Mutations of a nanobody against a Bacillales Hpt domain-containing protein

Target, an Hpt domain-containing protein from Bacillales (possibly a single domain of it): MKNNQHLIDEETVASIKALDEDGEGLFAGLIGMFKTDTPPRLEALRLALDSSDSASIAGIAHSLKSGSLSIGAGYFASLCASIEQQARRGDLTSSRSLDSLLASVFTDTCRALEQRME

Starting nanobody, numbered sequentially along the chain: QVQLVESGGGLVQPGGSLRLSCAASGFPIRLLPMGWFRQDPGKEREFVAALGPGGGRTAYADSVKGRFTISRDNAKNTLYLQMNNPKPEDTAVYYCARGDNIFNIRAIEDYYYWGQGTQVTVSS

Here is the predicted structure of the unmutated complex.
Amino acid sequence: MKNNQHLIDEETVASIKALDEDGEGLFAGLIGMFKTDTPPRLEALRLALDSSDSASIAGIAHSLKSGSLSIGAGYFASLCASIEQQARRGDLTSSRSLDSLLASVFTDTCRALEQRME
Amino acid sequence: QVQLVESGGGLVQPGGSLRLSCAASGFPIRLLPMGWFRQDPGKEREFVAALGPGGGRTAYADSVKGRFTISRDNAKNTLYLQMNNPKPEDTAVYYCARGDNIFNIRAIEDYYYWGQGTQVTVSS
């Protein structure tokens, strides 16, 4: 059994389910949007890193962080936060290293989120 | 592709009313925070109103509370701002925006998709 508790902020997931007062599948809908929205942003981040555009790197990383925190993807969000901070101080080598992890962490995170649906 | 298109701006008399619309495509608007912001020339964009996902948390700037109403029509995927009893101070370009932070619907830094804006002018 794969332990994925470190990927997910369980309190955030519980809060999302509490917001779904009508049972309209808010959490499932947000997972679907996370799965749809994140890959293009990861590609944009890679392109910004390739061009060494620190402002774009920080902005894209910030948007990834915000969306991830909102769904309870805490570990993925922490990687994005580190990239944002490193880019703002000009440390693009560290940002590139963390970017290389994002695709696999994203995949594991989506699976972990889906396991928390009813 | 997320798109937001505002309409309904124009000239309005003080004490009258005006309804702004924001047609959204590329996502269901019920799932994410949607907001209205406004900007005077030479000033920073400021929060006006926002609507949260699901059951409809709302937030308003103090300056518009009781006069403006934010709402949505999920079937039309459209956000509205009903502006009742507008004042000259409400003159601005109004922007529709989509946010990603479902827990803080007022924070402008969490809104990443914006329309082109619609001008509202309240005559003095």

All structures and changes in binding described here were computed, not measured.

Candidate 1. Phe27Leu+Leu31Met altered the binder's CDR1 loop, where Phe27 lay against target Met33 and Leu31 against target Gly29 and Met33. Once these mutations were made, the binder was predicted to grip the target more loosely than the starting design, which remained the reference. Leu27 kept no stable contact, Met31 lay against target Leu26 and Gly29, and binder Tyr113 lost its hydrogen bond to target Arg41. Reduced burial of hydrophobic Met33 was a plausible cause.

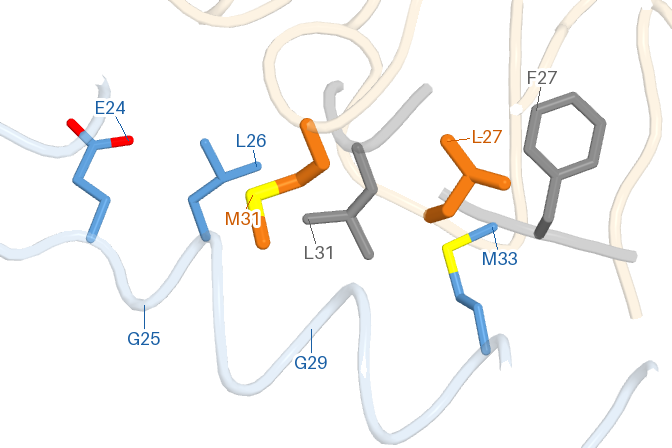
Phe27Leu+Leu31Met, with old side chains in gray, new ones in orange, and target Glu24, Gly25, Leu26, Gly29 and Met33 in blue. Each close-up shows one of several predicted models, with close polar atoms joined by dashes; some don't hold up in repeat predictions, and the text doesn't count them.

Candidate 2. Arg98Trp replaced a CDR3 residue that formed a salt bridge with target Asp37 while sitting near the like charge of target Arg41. Binding dropped, according to the model. Trp98 could not be placed reliably, so the cause was uncertain, although a bulky, neutral ring could not have reproduced the charge pairing.

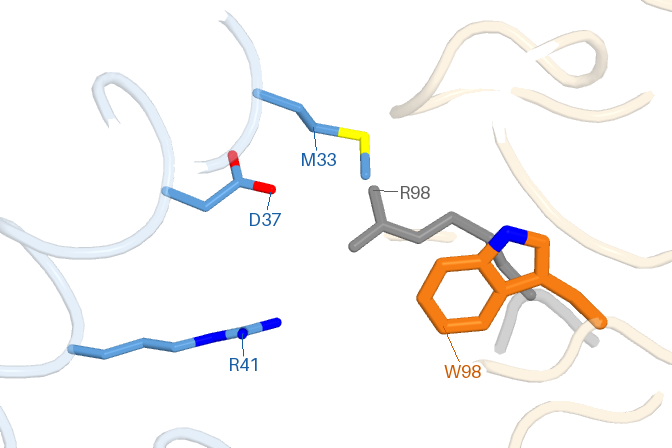
Arg98Trp with target Met33, Asp37 and Arg41.

Candidate 3. Phe27Leu alone removed the binder ring that rested on target Met33. This variant gave a predicted loss of affinity. Leu27 again had no lasting contact, although binder Pro53 now met target Leu26. Leucine was probably too short to replace the ring, and this mutation may have contributed to the result of candidate 1.

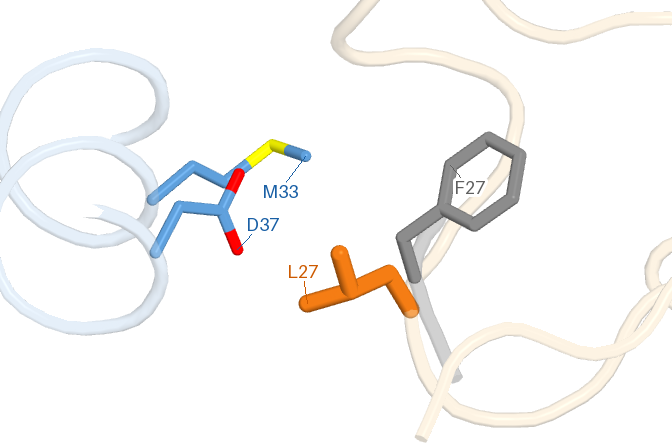
Phe27Leu with target Met33 and Asp37.

Candidate 4. Asn101Lys+Tyr113Asn altered CDR3, where Asn101 grazed target Ser66 and Ser70 and Tyr113 hydrogen-bonded to target Arg41. With both mutations, the binder was expected to hold about as tightly as the reference, which was retained. Lys101 only brushed Ser66, and Asn113 had no stable partner. Binder Phe27 also left target Met33, and binder Arg98 lost its salt bridge to target Asp37. The contacts did not explain why these losses were tolerated.

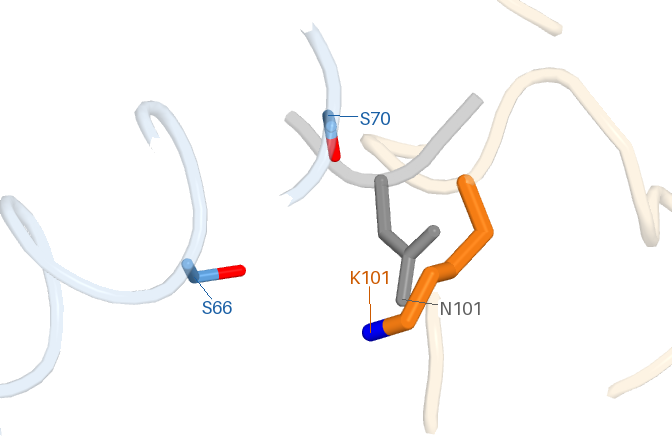
Asn101Lys with target Ser66 and Ser70.

Candidate 5. Leu31Arg+Arg98Ile replaced the binder leucine lying on target Gly29 and Met33 and the arginine paired with target Asp37. Modelled binding fell, and the reference stood. Neither new side chain could be positioned with confidence. Placing a charge on a nonpolar patch and removing one opposite Asp37 could each have been unfavorable, but their effects were not separated.

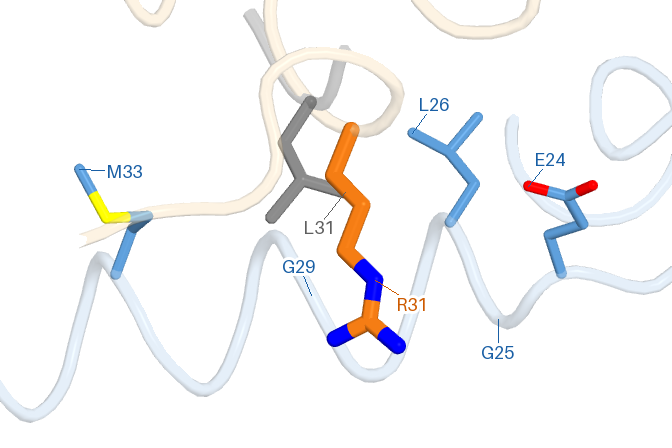
Leu31Arg with target Glu24, Gly25, Leu26, Gly29 and Met33.

Candidate 6. Leu32Ala shortened a CDR1 side chain that pressed against target Met33. The variant showed a predicted gain in affinity and became the reference. Ala32 only skimmed Met33 and binder Phe27 lost contact with it, while binder Asp100 gained contact with target Gly67. The smaller residue may have let CDR3 settle closer to the target helix bearing Gly67.

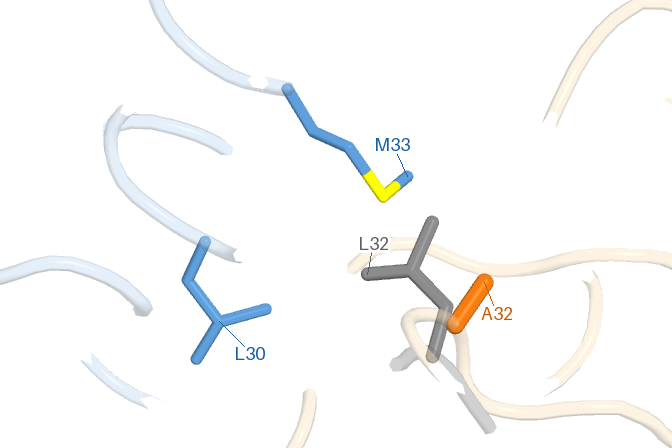
Leu32Ala with target Leu30 and Met33.

Candidate 7. Gly54Leu+Glu109His changed a CDR2 glycine in marginal contact with target Leu26 and a CDR3 glutamate in marginal contact with target His62. With these mutations, the binder was predicted to grip more tightly than the reference, and both were carried forward. Leu54 nestled against target Asp20, Glu24 and Leu26, whereas His109 still only grazed His62. Binder Leu31 also reached target Leu26, and binder Ile102 reached target Leu30. Added hydrophobic burial around Leu26 was a likely explanation, although neither mutation was tested alone.

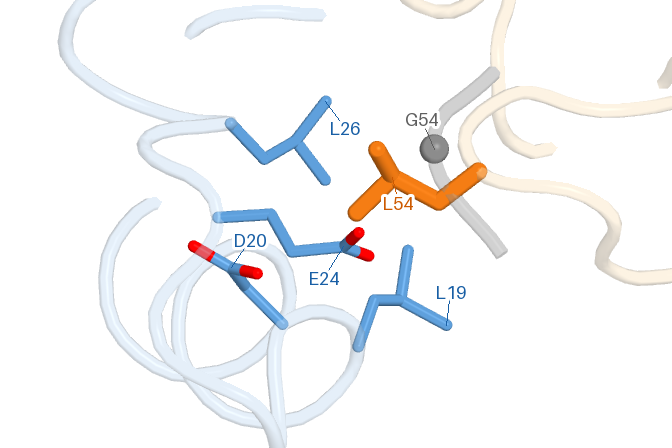
Gly54Leu with target Leu19, Asp20, Glu24 and Leu26.

Candidate 8. Phe103Leu replaced the CDR3 ring that lay across target Thr12, Ser15 and Ser70. Binding dropped sharply in the model, and the mutation was discarded. Leu103 held no persistent contact, and a new one between binder Tyr113 and target Asp37 did not compensate. The broad ring probably bridged these helical positions in a way that leucine could not.

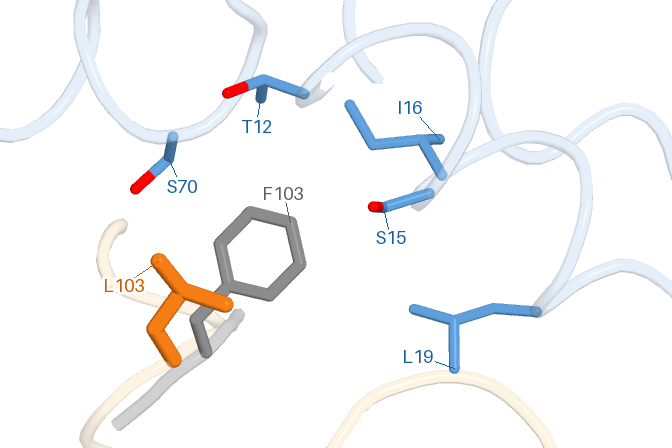
Phe103Leu with target Thr12, Ser15, Ile16, Leu19 and Ser70.

Candidate 9. Leu31Phe+Ile105Val changed the CDR1 leucine resting on target Leu26 and Gly29 and a CDR3 isoleucine with no stable target contact. The result was a predicted affinity gain, and this variant became the reference. Phe31 covered target Gly25 as well as Leu26 and Gly29, while Val105 remained unengaged. Binder Phe27 regained target Met33, and binder Ile102 met target Ile16. Glycines leave the backbone accessible to a flat ring, which suggested a good fit for Phe31, but an indirect contribution from Val105 was not excluded.

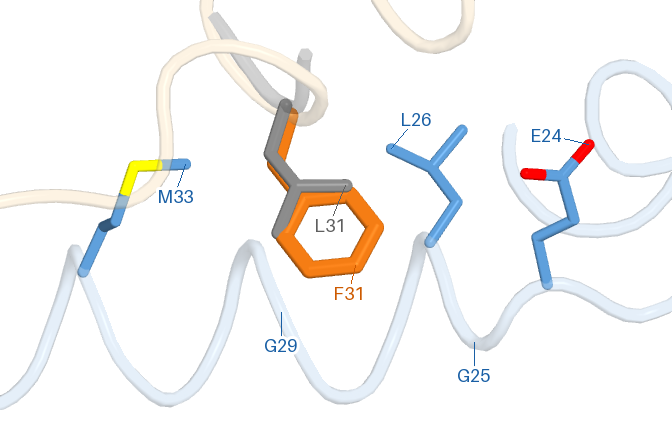
Leu31Phe with target Glu24, Gly25, Leu26, Gly29 and Met33.

Candidate 10. Tyr112Ala removed a CDR3 side chain that hydrogen-bonded to target His62 and lay against His62, Ser63 and Ser66. Once it was made, the binder was expected to hold more tightly than the reference, which it replaced. Ala112 only brushed target Arg41 and Ser63, but binder Phe31, Asp100 and Tyr113 gained contact with target Glu24, Ser66 and Asp37, respectively. Despite its own interactions, the tyrosine may have kept the rest of the binder from seating closely.

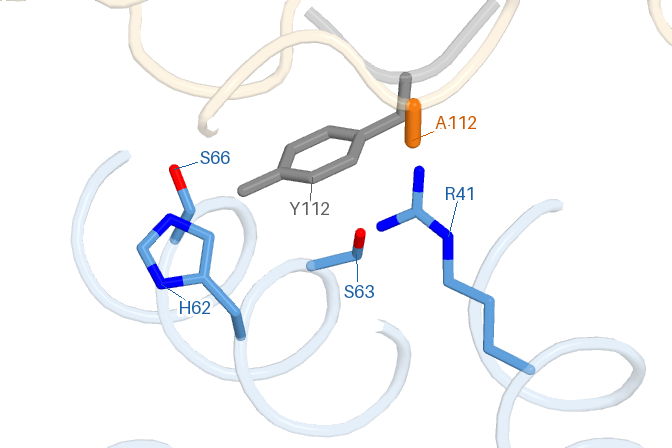
Tyr112Ala with target Arg41, His62, Ser63 and Ser66.

Candidate 11. Asp110Met replaced the CDR3 carboxylate that hydrogen-bonded to target His62 and Ser66. Computed binding fell steeply, and the reference was kept. Met110 scarcely reached Ser66. Binder Phe103 lost target Thr12 and Ser70, and binder Phe31 lost target Glu24, although binder Asn101 gained contact with Ser70. The aspartate's hydrogen bonds probably anchored the loop, a role poorly suited to a nonpolar side chain.

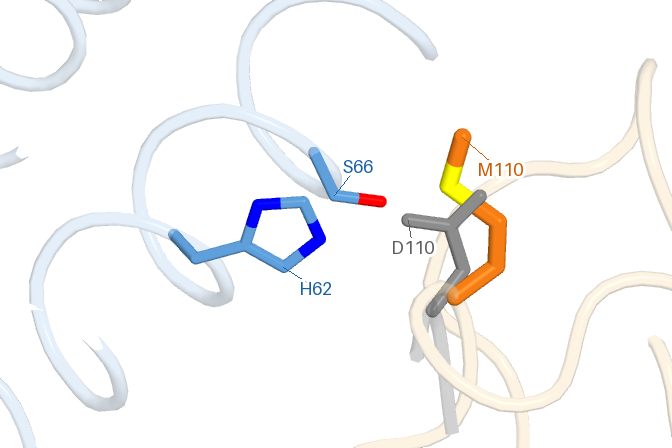
Asp110Met with target His62 and Ser66.

Candidate 12. Phe31Thr exchanged the binder ring covering target Glu24, Gly25, Leu26 and Gly29 for a small, polar, branched residue. The variant showed a large predicted loss of affinity and was not retained. Thr31 made only glancing contact with target Leu26, Leu30 and Met33. Binder Arg30 gained a hydrogen bond to the backbone of target Glu24, while binder Phe103 lost target Ser15. Threonine seemed too small to cover the patch.

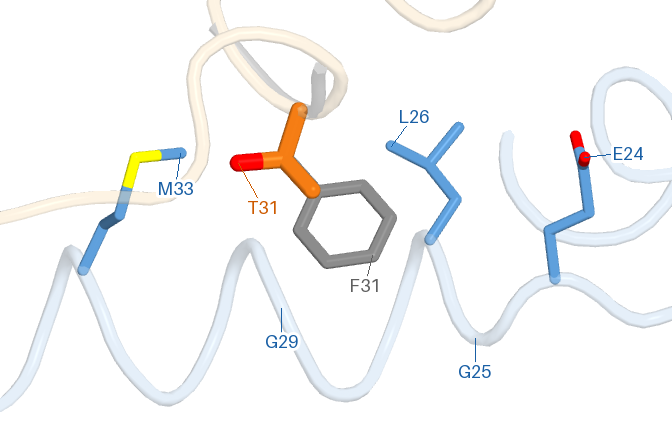
Phe31Thr with target Glu24, Gly25, Leu26, Gly29 and Met33.

Candidate 13. Asp110Tyr put an aromatic residue in place of the binder aspartate bonded to target His62 and Ser66. With this mutation, the predicted grip was looser than that of the reference, which stayed unchanged. Tyr110 leaned on Ser66 without the hydrogen bonds. Binder Ile102 gained target Leu19, but binder Phe31 and Phe103 lost target Glu24 and Ser70, respectively. As with methionine, added bulk apparently could not replace short polar links.

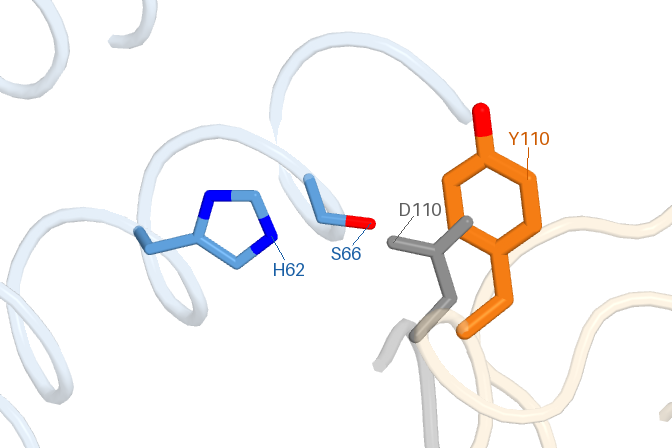
Asp110Tyr with target His62 and Ser66.

Candidate 14. Arg106Glu reversed the charge of a CDR3 residue that had no lasting contact with the target. Binding held steady in the model, and the reference was retained. Glu106 likewise found no partner, suggesting that this position lay too far from the target for its charge to matter.

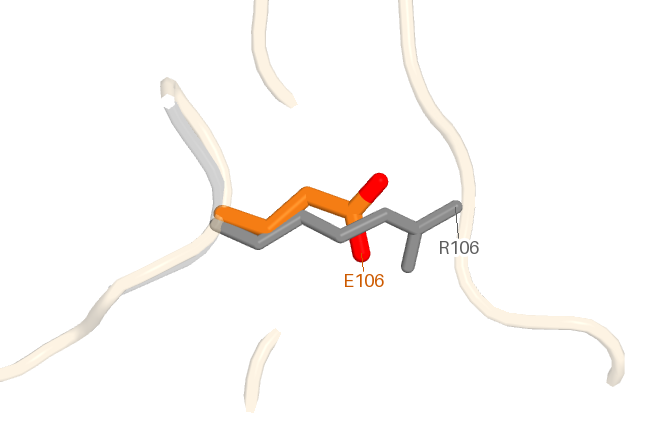
Arg106Glu, with no target residue near enough to be drawn.

Candidate 15. Phe31Ser removed the binder ring from target Glu24, Gly25, Leu26 and Gly29. This variant gave a predicted affinity loss and was set aside. Ser31 only grazed target Leu26, Gly29, Leu30 and Met33, again consistent with a need for a broad nonpolar surface. The contacts did not explain why serine cost less than threonine.

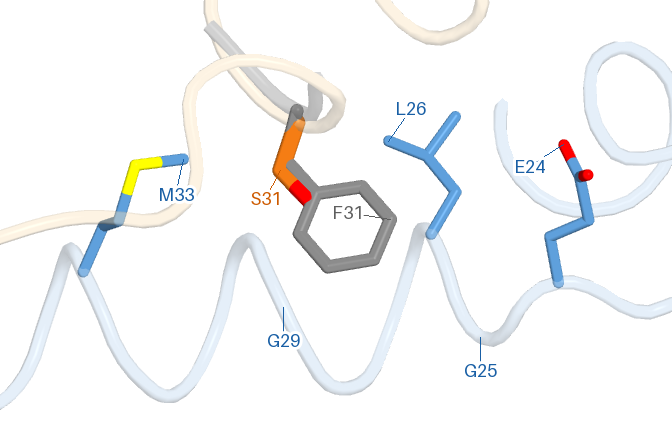
Phe31Ser with target Glu24, Gly25, Leu26, Gly29 and Met33.

The best design overall was candidate 10, carrying Leu31Phe+Leu32Ala+Gly54Leu+Ile105Val+Glu109His+Tyr112Ala. It was predicted to bind far better than the starting nanobody, and its interface was modelled with confidence.

Final sequence: QVQLVESGGGLVQPGGSLRLSCAASGFPIRFAPMGWFRQDPGKEREFVAALGPLGGRTAYADSVKGRFTISRDNAKNTLYLQMNNPKPEDTAVYYCARGDNIFNVRAIHDYAYWGQGTQVTVSS

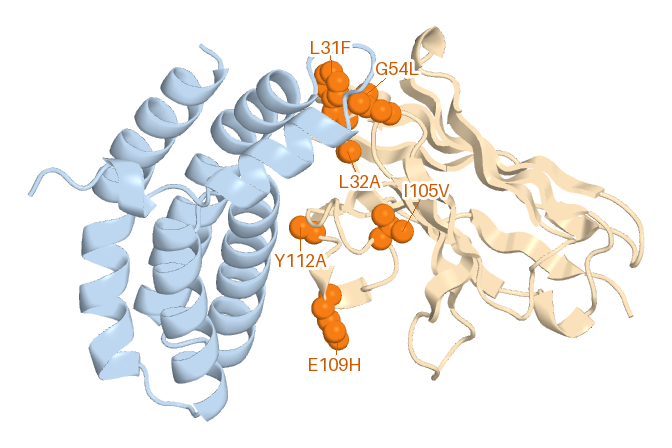
The final complex, with the target in pale blue, the binder in pale orange and side chains that differ from the start as orange spheres.

Against this target, the predictions favored hydrophobic cover on and beside its helices. Binder Phe31 lay over target Glu24, Gly25, Leu26 and Gly29, and binder Phe103 spanned target Thr12, Ser15 and Ser70. Binder Phe27 met target Met33, while binder Pro53 and Leu54 met target Leu26 and binder Ile102 met target Leu30. The preferred side chains were aromatic at binder positions 27, 31 and 103 and small at 32 and 112. Leu54 was supported only together with His109, whose backbone hydrogen-bonded to target His62 in the final model.

The predictions also favored matched polar groups in CDR3, most clearly a short hydrogen-bond acceptor, Asp110, facing target His62 and Ser66. Binder Arg98 paired with target Asp37, binder Asp100 paired with target Arg41, and binder Tyr113 hydrogen-bonded to both target residues. Evidence for this network was weaker, since Asp100 was never varied and candidate 4 tolerated losing part of it. The changes the models disfavored were shrinking the phenylalanines, replacing Asp110 or Arg98 with bulky uncharged residues, and keeping leucine at 32 or tyrosine at 112 merely because they touched the target.